# Fitting a minibinder to a cellobiose-specific IIB protein

An arginine on a target helix offers a binder both a charged tip to pair with and a long stem to lean on. It belongs to the cellobiose-specific IIB component of a Clostridiaceae phosphotransferase system (PTS).

The target sequence is: MINIVLFCSTGLSTTLLVKKMEQAAKKKDLMIQVASYPESAMKKYIKEADVVLVGPQVRHALLEIKEVCDAHKVPLEAISTRDYGSMDGEKILSQALRLFSLHHPVEVSEDLQ

The starting 79-residue minibinder is: NSREAQIDAVFAALKDILAELIEENKERAGGGVDSAYFRKAERLLRQVRANEGNKRRFYKYLHRLIRAVEEIERLVDAQ

Predicted complex (target, then binder):
């Protein structure tokens, strides 16, 4: 299962966003786990993540989160205020999947035959 | 069910997502973005589709397509 970790504010908006992203993944038949955590737990949850997204309310911690992500070789991007405010779960899922793809090793196997 | 199969499913889904984004951004642009950007993205999409049987080439063209679509999005958002 591919693990998408969000560092956003806690509350109903973040819970709704997670559900919308899960619904979008299910509609595409993708085995995706989406979970949101407070940034104070970043060291615990980044090491388990395939992709990290950061909400606009946590932007002040972006540099610190990036340092932990880099240490674990986990790709990181910020969610735009526009996409978060509109709760656009499909677009935010797409952002996560593009980020995952761009950082997936192109040559996973060195032996072509 | 394997992790490799799950990754393959994600990349196949991205191909379709990116195709939809090209068309959506054409509508949003309303002629305000040079059509050459869209032709480049469409050529890359054809390369992605043509190489689904070759993971190395598929990933290469998929990554180029992602970057081309992101460039289009940036230009459309800026107009």
């Amino acid at each position: 299962m591919i693990n998408i970790v969000l560092f956003c504010s806690t509350g109903l908006s973040t819970t709704l966003l997670v559900k919308k992203m899960e619904q979008a993944a299910k509609k595409k038949d993708l085995m995706i786990q989406v979970a949101s955590y407070p940034e104070s737990a970043m060291k615990k949850y980044i090491k388990e993540a395939d992709v990290v997204l950061v909400g606009p309310q946590v932007r002040h911690a972006l540099l610190e989160i990036k340092e932990v992500c880099d240490a674990h070789k986990v790709p990181l991007e910020a969610i735009s205020t526009r996409d978060y405010g509109s709760m656009d779960g499909e677009k935010i899922l797409s952002q996560a999947l593009r980020l995952f793809s761009l950082h997936h090793p192109v040559e996973v196997s060195e032996d072509l035959q | 069910n394997s992790r490799e199969a799950q990754i393959d499913a994600v990349f196949a889904a991205l191909k379709d997502i990116l195709a939809e984004l090209i068309e959506e951004n054409k509508e949003r642009a309303g002629g305000g973005v040079d059509s050459a950007y869209f032709r480049k993205a469409e050529r890359l999409l054809r390369q992605v589709r043509a190489n689904e049987g070759n993971k190395r080439r598929f990933y290469k063209y998929l990554h180029r397509l992602i970057r081309a679509v992101e460039e289009i999005e940036r230009l459309v958002d800026a107009q």

All structures and effects of sequence changes here are computed predictions, not measurements. Each candidate changes the binder and is compared with the baseline, the best design so far.

## Helix 1 and its neighbours

How would you describe the impact of p.Ile7Asn with p.Glu73Ala on binding? Strongly negative, the prediction says. In the baseline, Ile7 on helix 1 rests against the target's Phe100 and His104, while Glu73 on helix 3 forms a salt bridge with target Arg98. The candidate has no reliable pose. Losing either the nonpolar packing or the charge pair could be responsible.

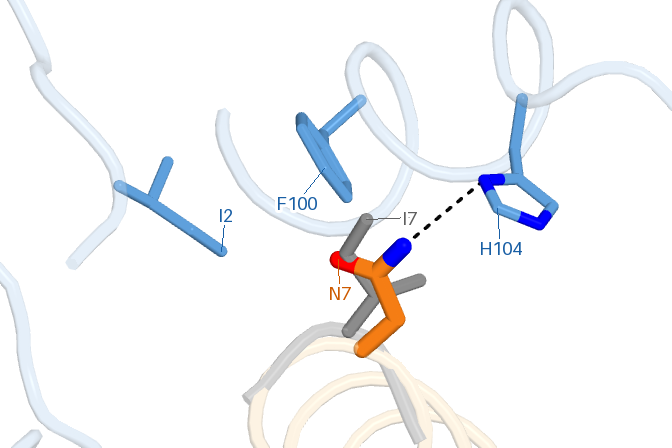
Here p.Ile7Asn appears with the old side chain gray, the new one orange, and target Ile2, Phe100 and His104 blue. Dashes in these pictures mark polar contacts in a single prediction; only those that persist from model to model count as bonds in the text.

Does p.Gln6Phe gain or lose affinity? It loses a great deal of predicted affinity. Binder Gln6 hydrogen-bonds to the backbone of target Met1 and touches Met31. Phenylalanine cannot supply that bond, which may be why no convincing complex emerges.

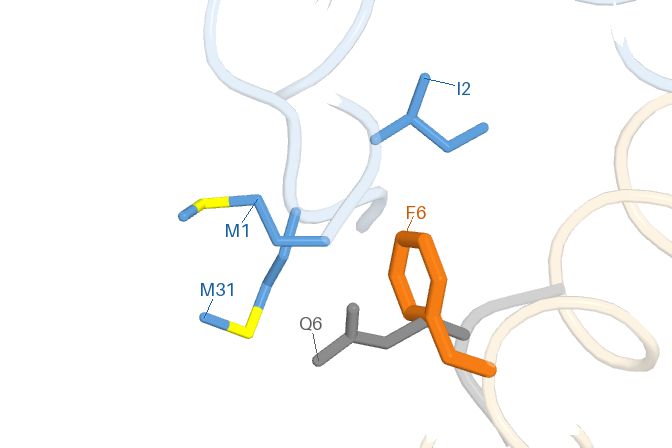
The p.Gln6Phe change is shown with target Met1, Ile2 and Met31.

Would you say p.Phe11Leu weakens or strengthens the grip? It sharply weakens the modelled grip. The binder's Phe11 ring lies against target Phe100, Ser101 and His104. Leucine may give up that broad contact without offering anything in return, though its placement is uncertain.

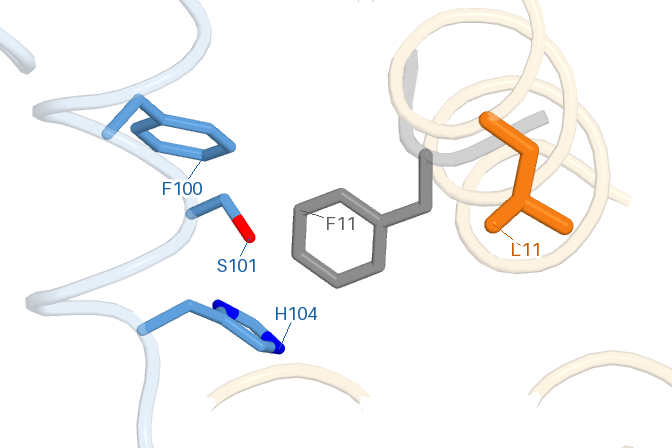
The p.Phe11Leu candidate is laid onto the baseline pose beside target Phe100, Ser101 and His104.

Does p.Ala9Pro improve complementarity? No, predicted binding is far worse. Binder Ala9 only grazes target Leu30, yet the candidate cannot be placed with confidence. Proline lacks the backbone hydrogen that helical bonding needs, so it probably disturbs helix 1.

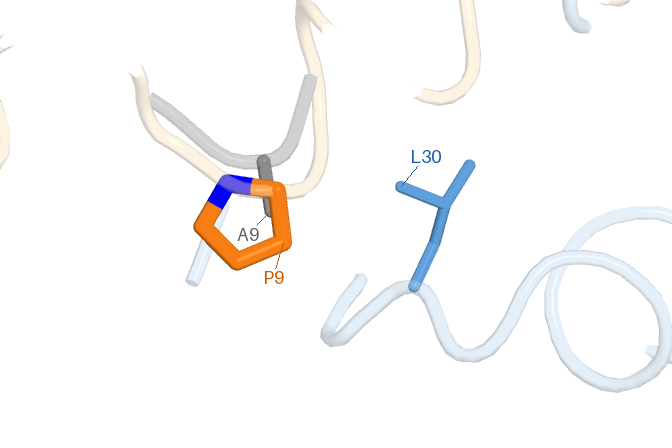
The p.Ala9Pro change is shown with target Leu30.

In your view, does p.Phe11Tyr make the binder stick better? No, it is expected to bind much less well. Tyrosine adds a hydroxyl to the ring that meets target Phe100, Ser101 and His104. The extra length may fit poorly, but there is no dependable pose to confirm it.

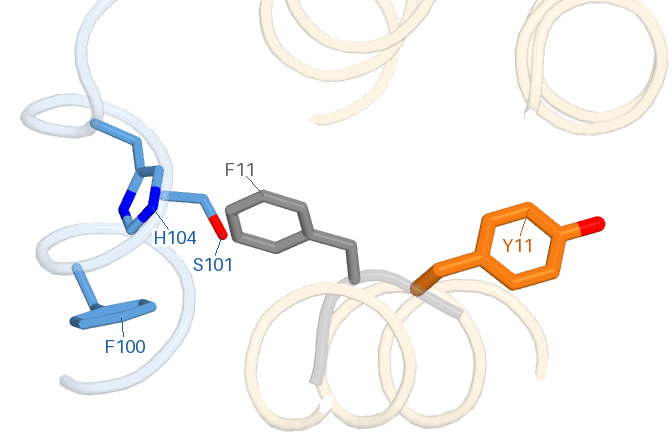
The p.Phe11Tyr change appears with target Phe100, Ser101 and His104.

## Helix 3 and the interface rim

What impact does p.Ile66Tyr have on binding? A large negative one, by prediction. Binder Ile66 nestles against target Arg98 and Leu102. A long aromatic side chain plausibly crowds this spot, and the candidate finds no clear docking position.

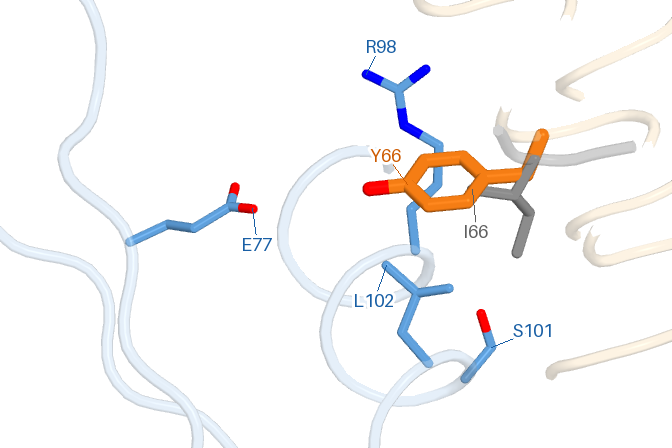
The p.Ile66Tyr change is shown with target Glu77, Arg98, Ser101 and Leu102.

Does p.Tyr59His gain or lose affinity against the baseline? It gains predicted affinity and becomes the new baseline. Binder Tyr59 touches target His104 and Val106, whereas histidine keeps only Val106. Elsewhere, binder Phe11 loses contact with target Phe100, and binder Arg28 nears the like-charged target Lys91. These contacts do not explain the gain.

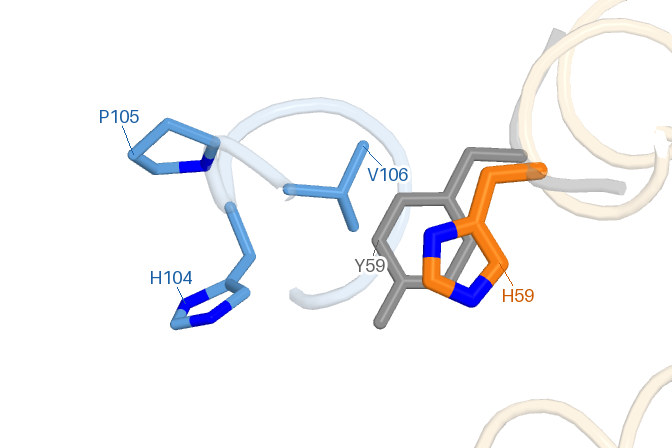
The p.Tyr59His change appears with target His104, Pro105 and Val106.

Do p.Val10Ser and p.His63Tyr together weaken or strengthen the grip? They greatly weaken the computed grip. Binder Val10 sits against target Ile2 and Leu97, while binder His63 hydrogen-bonds to the backbone and side chain of target Ser101. Serine offers less nonpolar surface and tyrosine is unlikely to reproduce those bonds, so either could explain the unsettled pose.

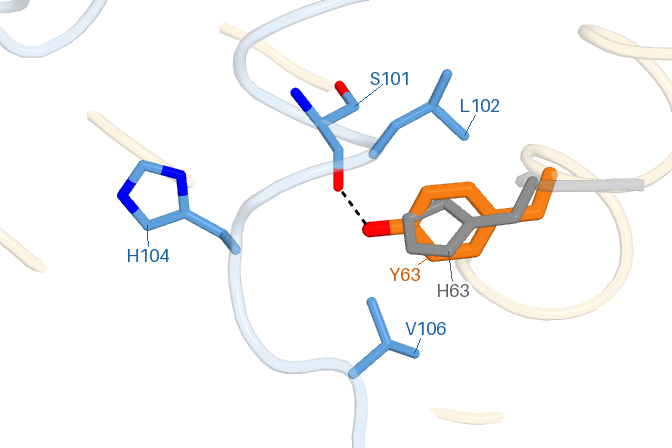
The p.His63Tyr change is shown with target Ser101, Leu102, His104 and Val106.

Does p.Asn1Pro with p.Lys60Arg improve complementarity? Yes, predicted binding improves, and both changes join the baseline. Neither original residue touches the target steadily. Pro1, at the binder's tip, now leans on target Met31, while binder Arg60 still has no lasting partner. The new contact may help, but neither change is tested alone.

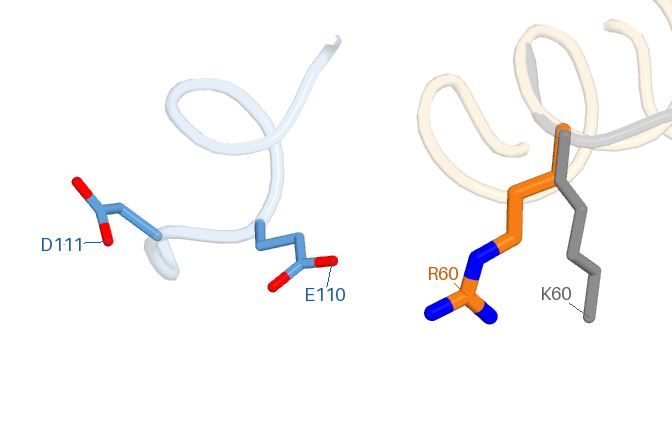
The p.Lys60Arg change appears with target Glu110 and Asp111.

Do you think p.Ile66Glu makes the binder stick better? No, modelled binding is far worse. A carboxylate might seem a good partner for target Arg98, but binder Ile66 provides nonpolar packing against that residue and Leu102. No trustworthy pose results, and the tyrosine and glutamate candidates together suggest a preference for something compact and oily.

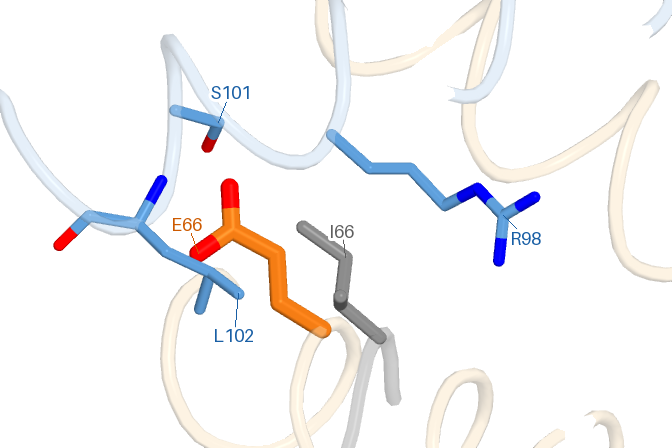
The p.Ile66Glu candidate is laid onto the baseline pose beside target Arg98, Ser101 and Leu102.

How would you describe the impact of p.Arg28Glu with p.His63Asp? It is predicted to be heavily negative. Binder Arg28 on helix 1 lies near target Arg82 and Lys91, so reversing its charge could ease repulsion. Aspartate, however, may be too short to keep binder His63's bonds to target Ser101. The pose is unresolved, and the two effects cannot be separated.

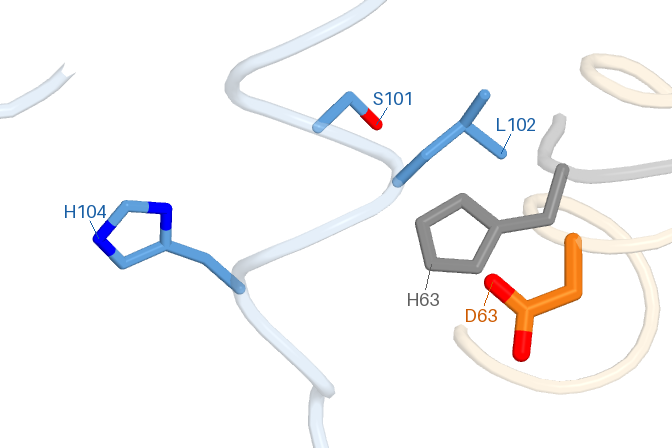
The p.His63Asp change is laid onto the baseline pose beside target Ser101, Leu102 and His104.

## Around the target's Ser101 and Leu30

Does p.Phe11Asn gain or lose affinity? It gains modelled affinity and is carried forward. In the current baseline, binder Phe11 touches target Phe100 and Ser101, whereas asparagine hydrogen-bonds to Ser101. Binder Arg3 and Val10 pick up Phe100, and binder Gln6 leaves target Met31 to replace Val10 against target Ile2. A short polar side chain may reach Ser101 as leucine and tyrosine cannot, although those changes come from an earlier baseline.

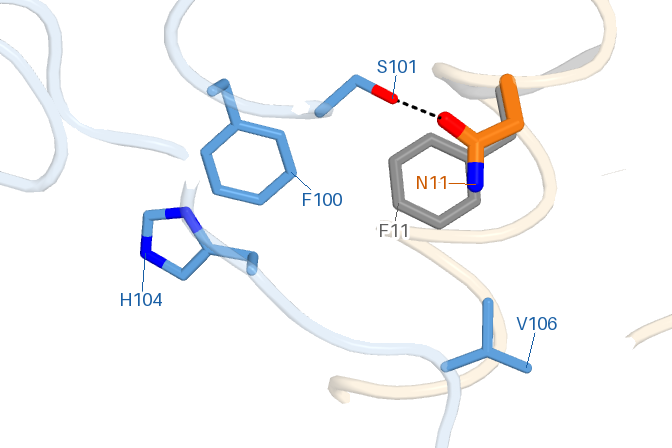
The p.Phe11Asn change is shown with target Phe100, Ser101, His104 and Val106.

Would you expect p.Ala13Pro to weaken or strengthen the grip? It weakens the predicted grip severely. Proline touches target Leu30 just as alanine does, but binder Pro1 leaves target Met31, binder Gln6 loses its bond to target Met1, and binder Lys55 leaves target Val106. Such scattered losses suggest that a distorted helix 1 shifts the binder.

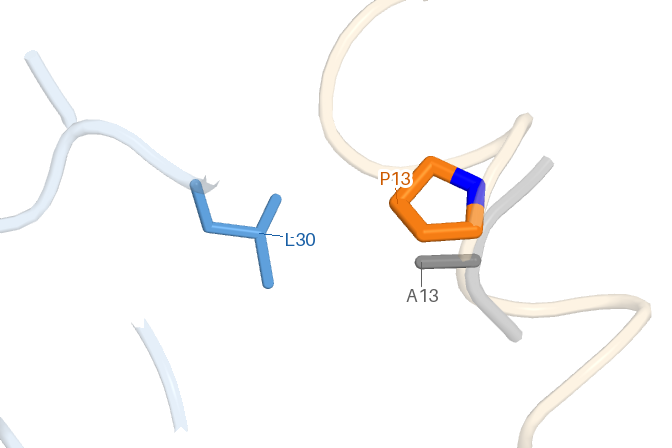
The p.Ala13Pro change appears with target Leu30.

Does p.His63Arg improve complementarity? No, computed binding is about the same, and the baseline keeps histidine. Arginine retains contact with target Leu102 but drops the bonds to Ser101. Binder His59 takes over those bonds, which may explain the even trade.

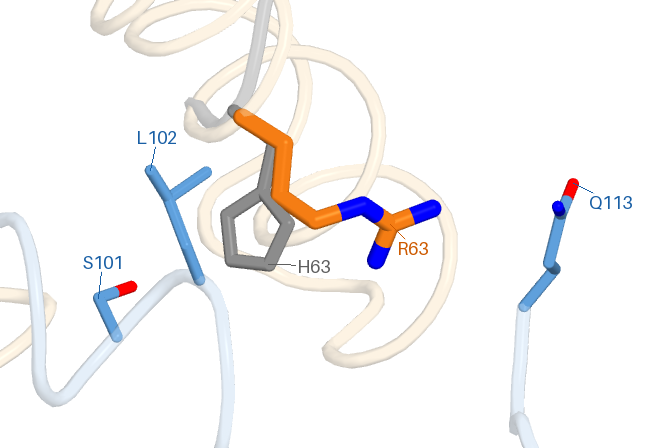
The p.His63Arg change is shown with target Ser101, Leu102 and Gln113.

In your view, do p.Leu14Gln and p.Glu73Asn make the binder stick better? No, predicted binding falls steeply. Binder Leu14 lies against target Leu97 and Arg98. Glutamine keeps Leu97 and bonds to its backbone and to target Ser101, while binder His63 loses its bond to that serine's side chain. Binder Glu73's salt bridges to target Lys91 and Arg98 give way to a faint touch on Arg98. The new hydrogen bonds apparently cannot repay the combined losses.

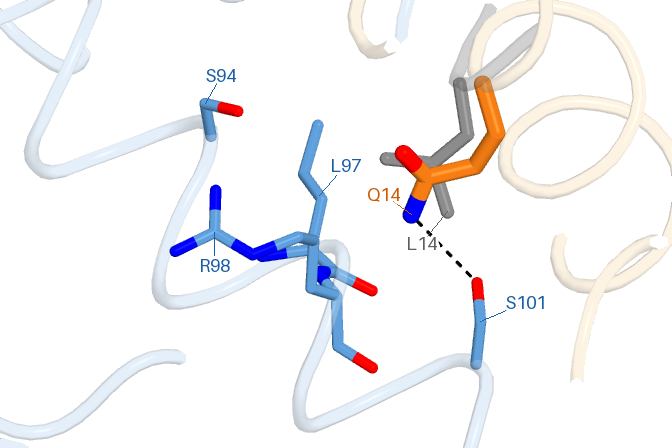
The p.Leu14Gln change appears with target Ser94, Leu97, Arg98 and Ser101.

## Beside the target's amino terminus

What impact do p.Gln6Tyr and p.Ile7Trp have together? A strongly negative one on predicted binding. Binder Gln6 bonds to the backbones of target Met1 and Ile2, whereas tyrosine bonds to those of Ile2 and Met31 and packs more widely. Tryptophan keeps Ile7's contact with target Phe100 but trades His104 for Val106. Binder Arg3 loses both its salt bridge to target Asp50 and its contact with Phe100, and binder Pro1 leaves target Met31. Despite added contacts elsewhere, the larger rings may displace useful neighbours.

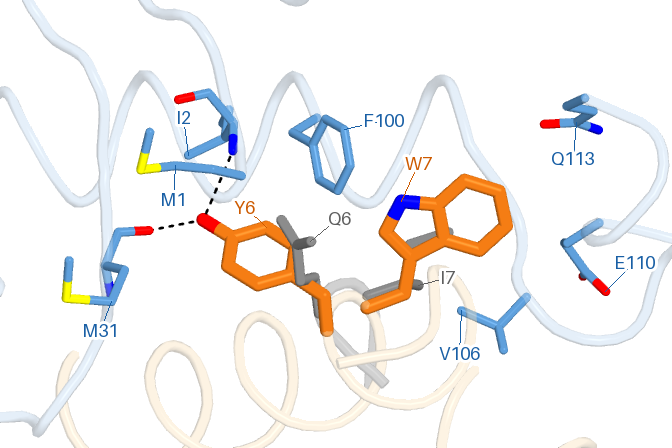
The p.Gln6Tyr and p.Ile7Trp changes appear with target residues including Met1, Ile2, Met31, Phe100 and Val106.

## The whole interface

The best design carries p.Asn1Pro, p.Phe11Asn, p.Tyr59His and p.Lys60Arg, and is predicted to bind far better than the start.

Its sequence is: PSREAQIDAVNAALKDILAELIEENKERAGGGVDSAYFRKAERLLRQVRANEGNKRRFHRYLHRLIRAVEEIERLVDAQ

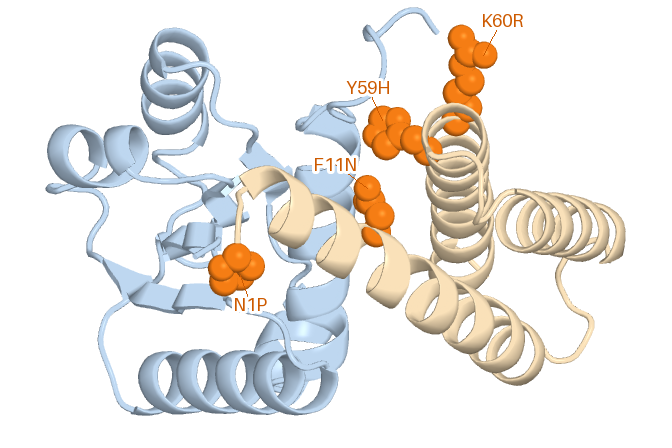
The final complex shows the target in pale blue and the binder in pale orange, with side chains that differ from the start as orange spheres.

On binder helix 1, the predictions favor aliphatic side chains at positions 7, 10 and 14, facing the target's Leu97, Arg98 and Phe100, though each is varied only alongside another change. They also favor well-placed polar groups: Gln6 for the target's amino-terminal backbone and Asn11 for its Ser101.

On helix 3, they favor a compact nonpolar Ile66 against target Arg98 and Leu102, with Glu70 and Glu73 retained to pair with the arginine's charge. Histidine is preferred to tyrosine at position 59, and a histidine at 59 or 63 can bond to target Ser101. The predictions argue against proline inside helix 1, large rings at position 6, and tyrosine or glutamate at position 66.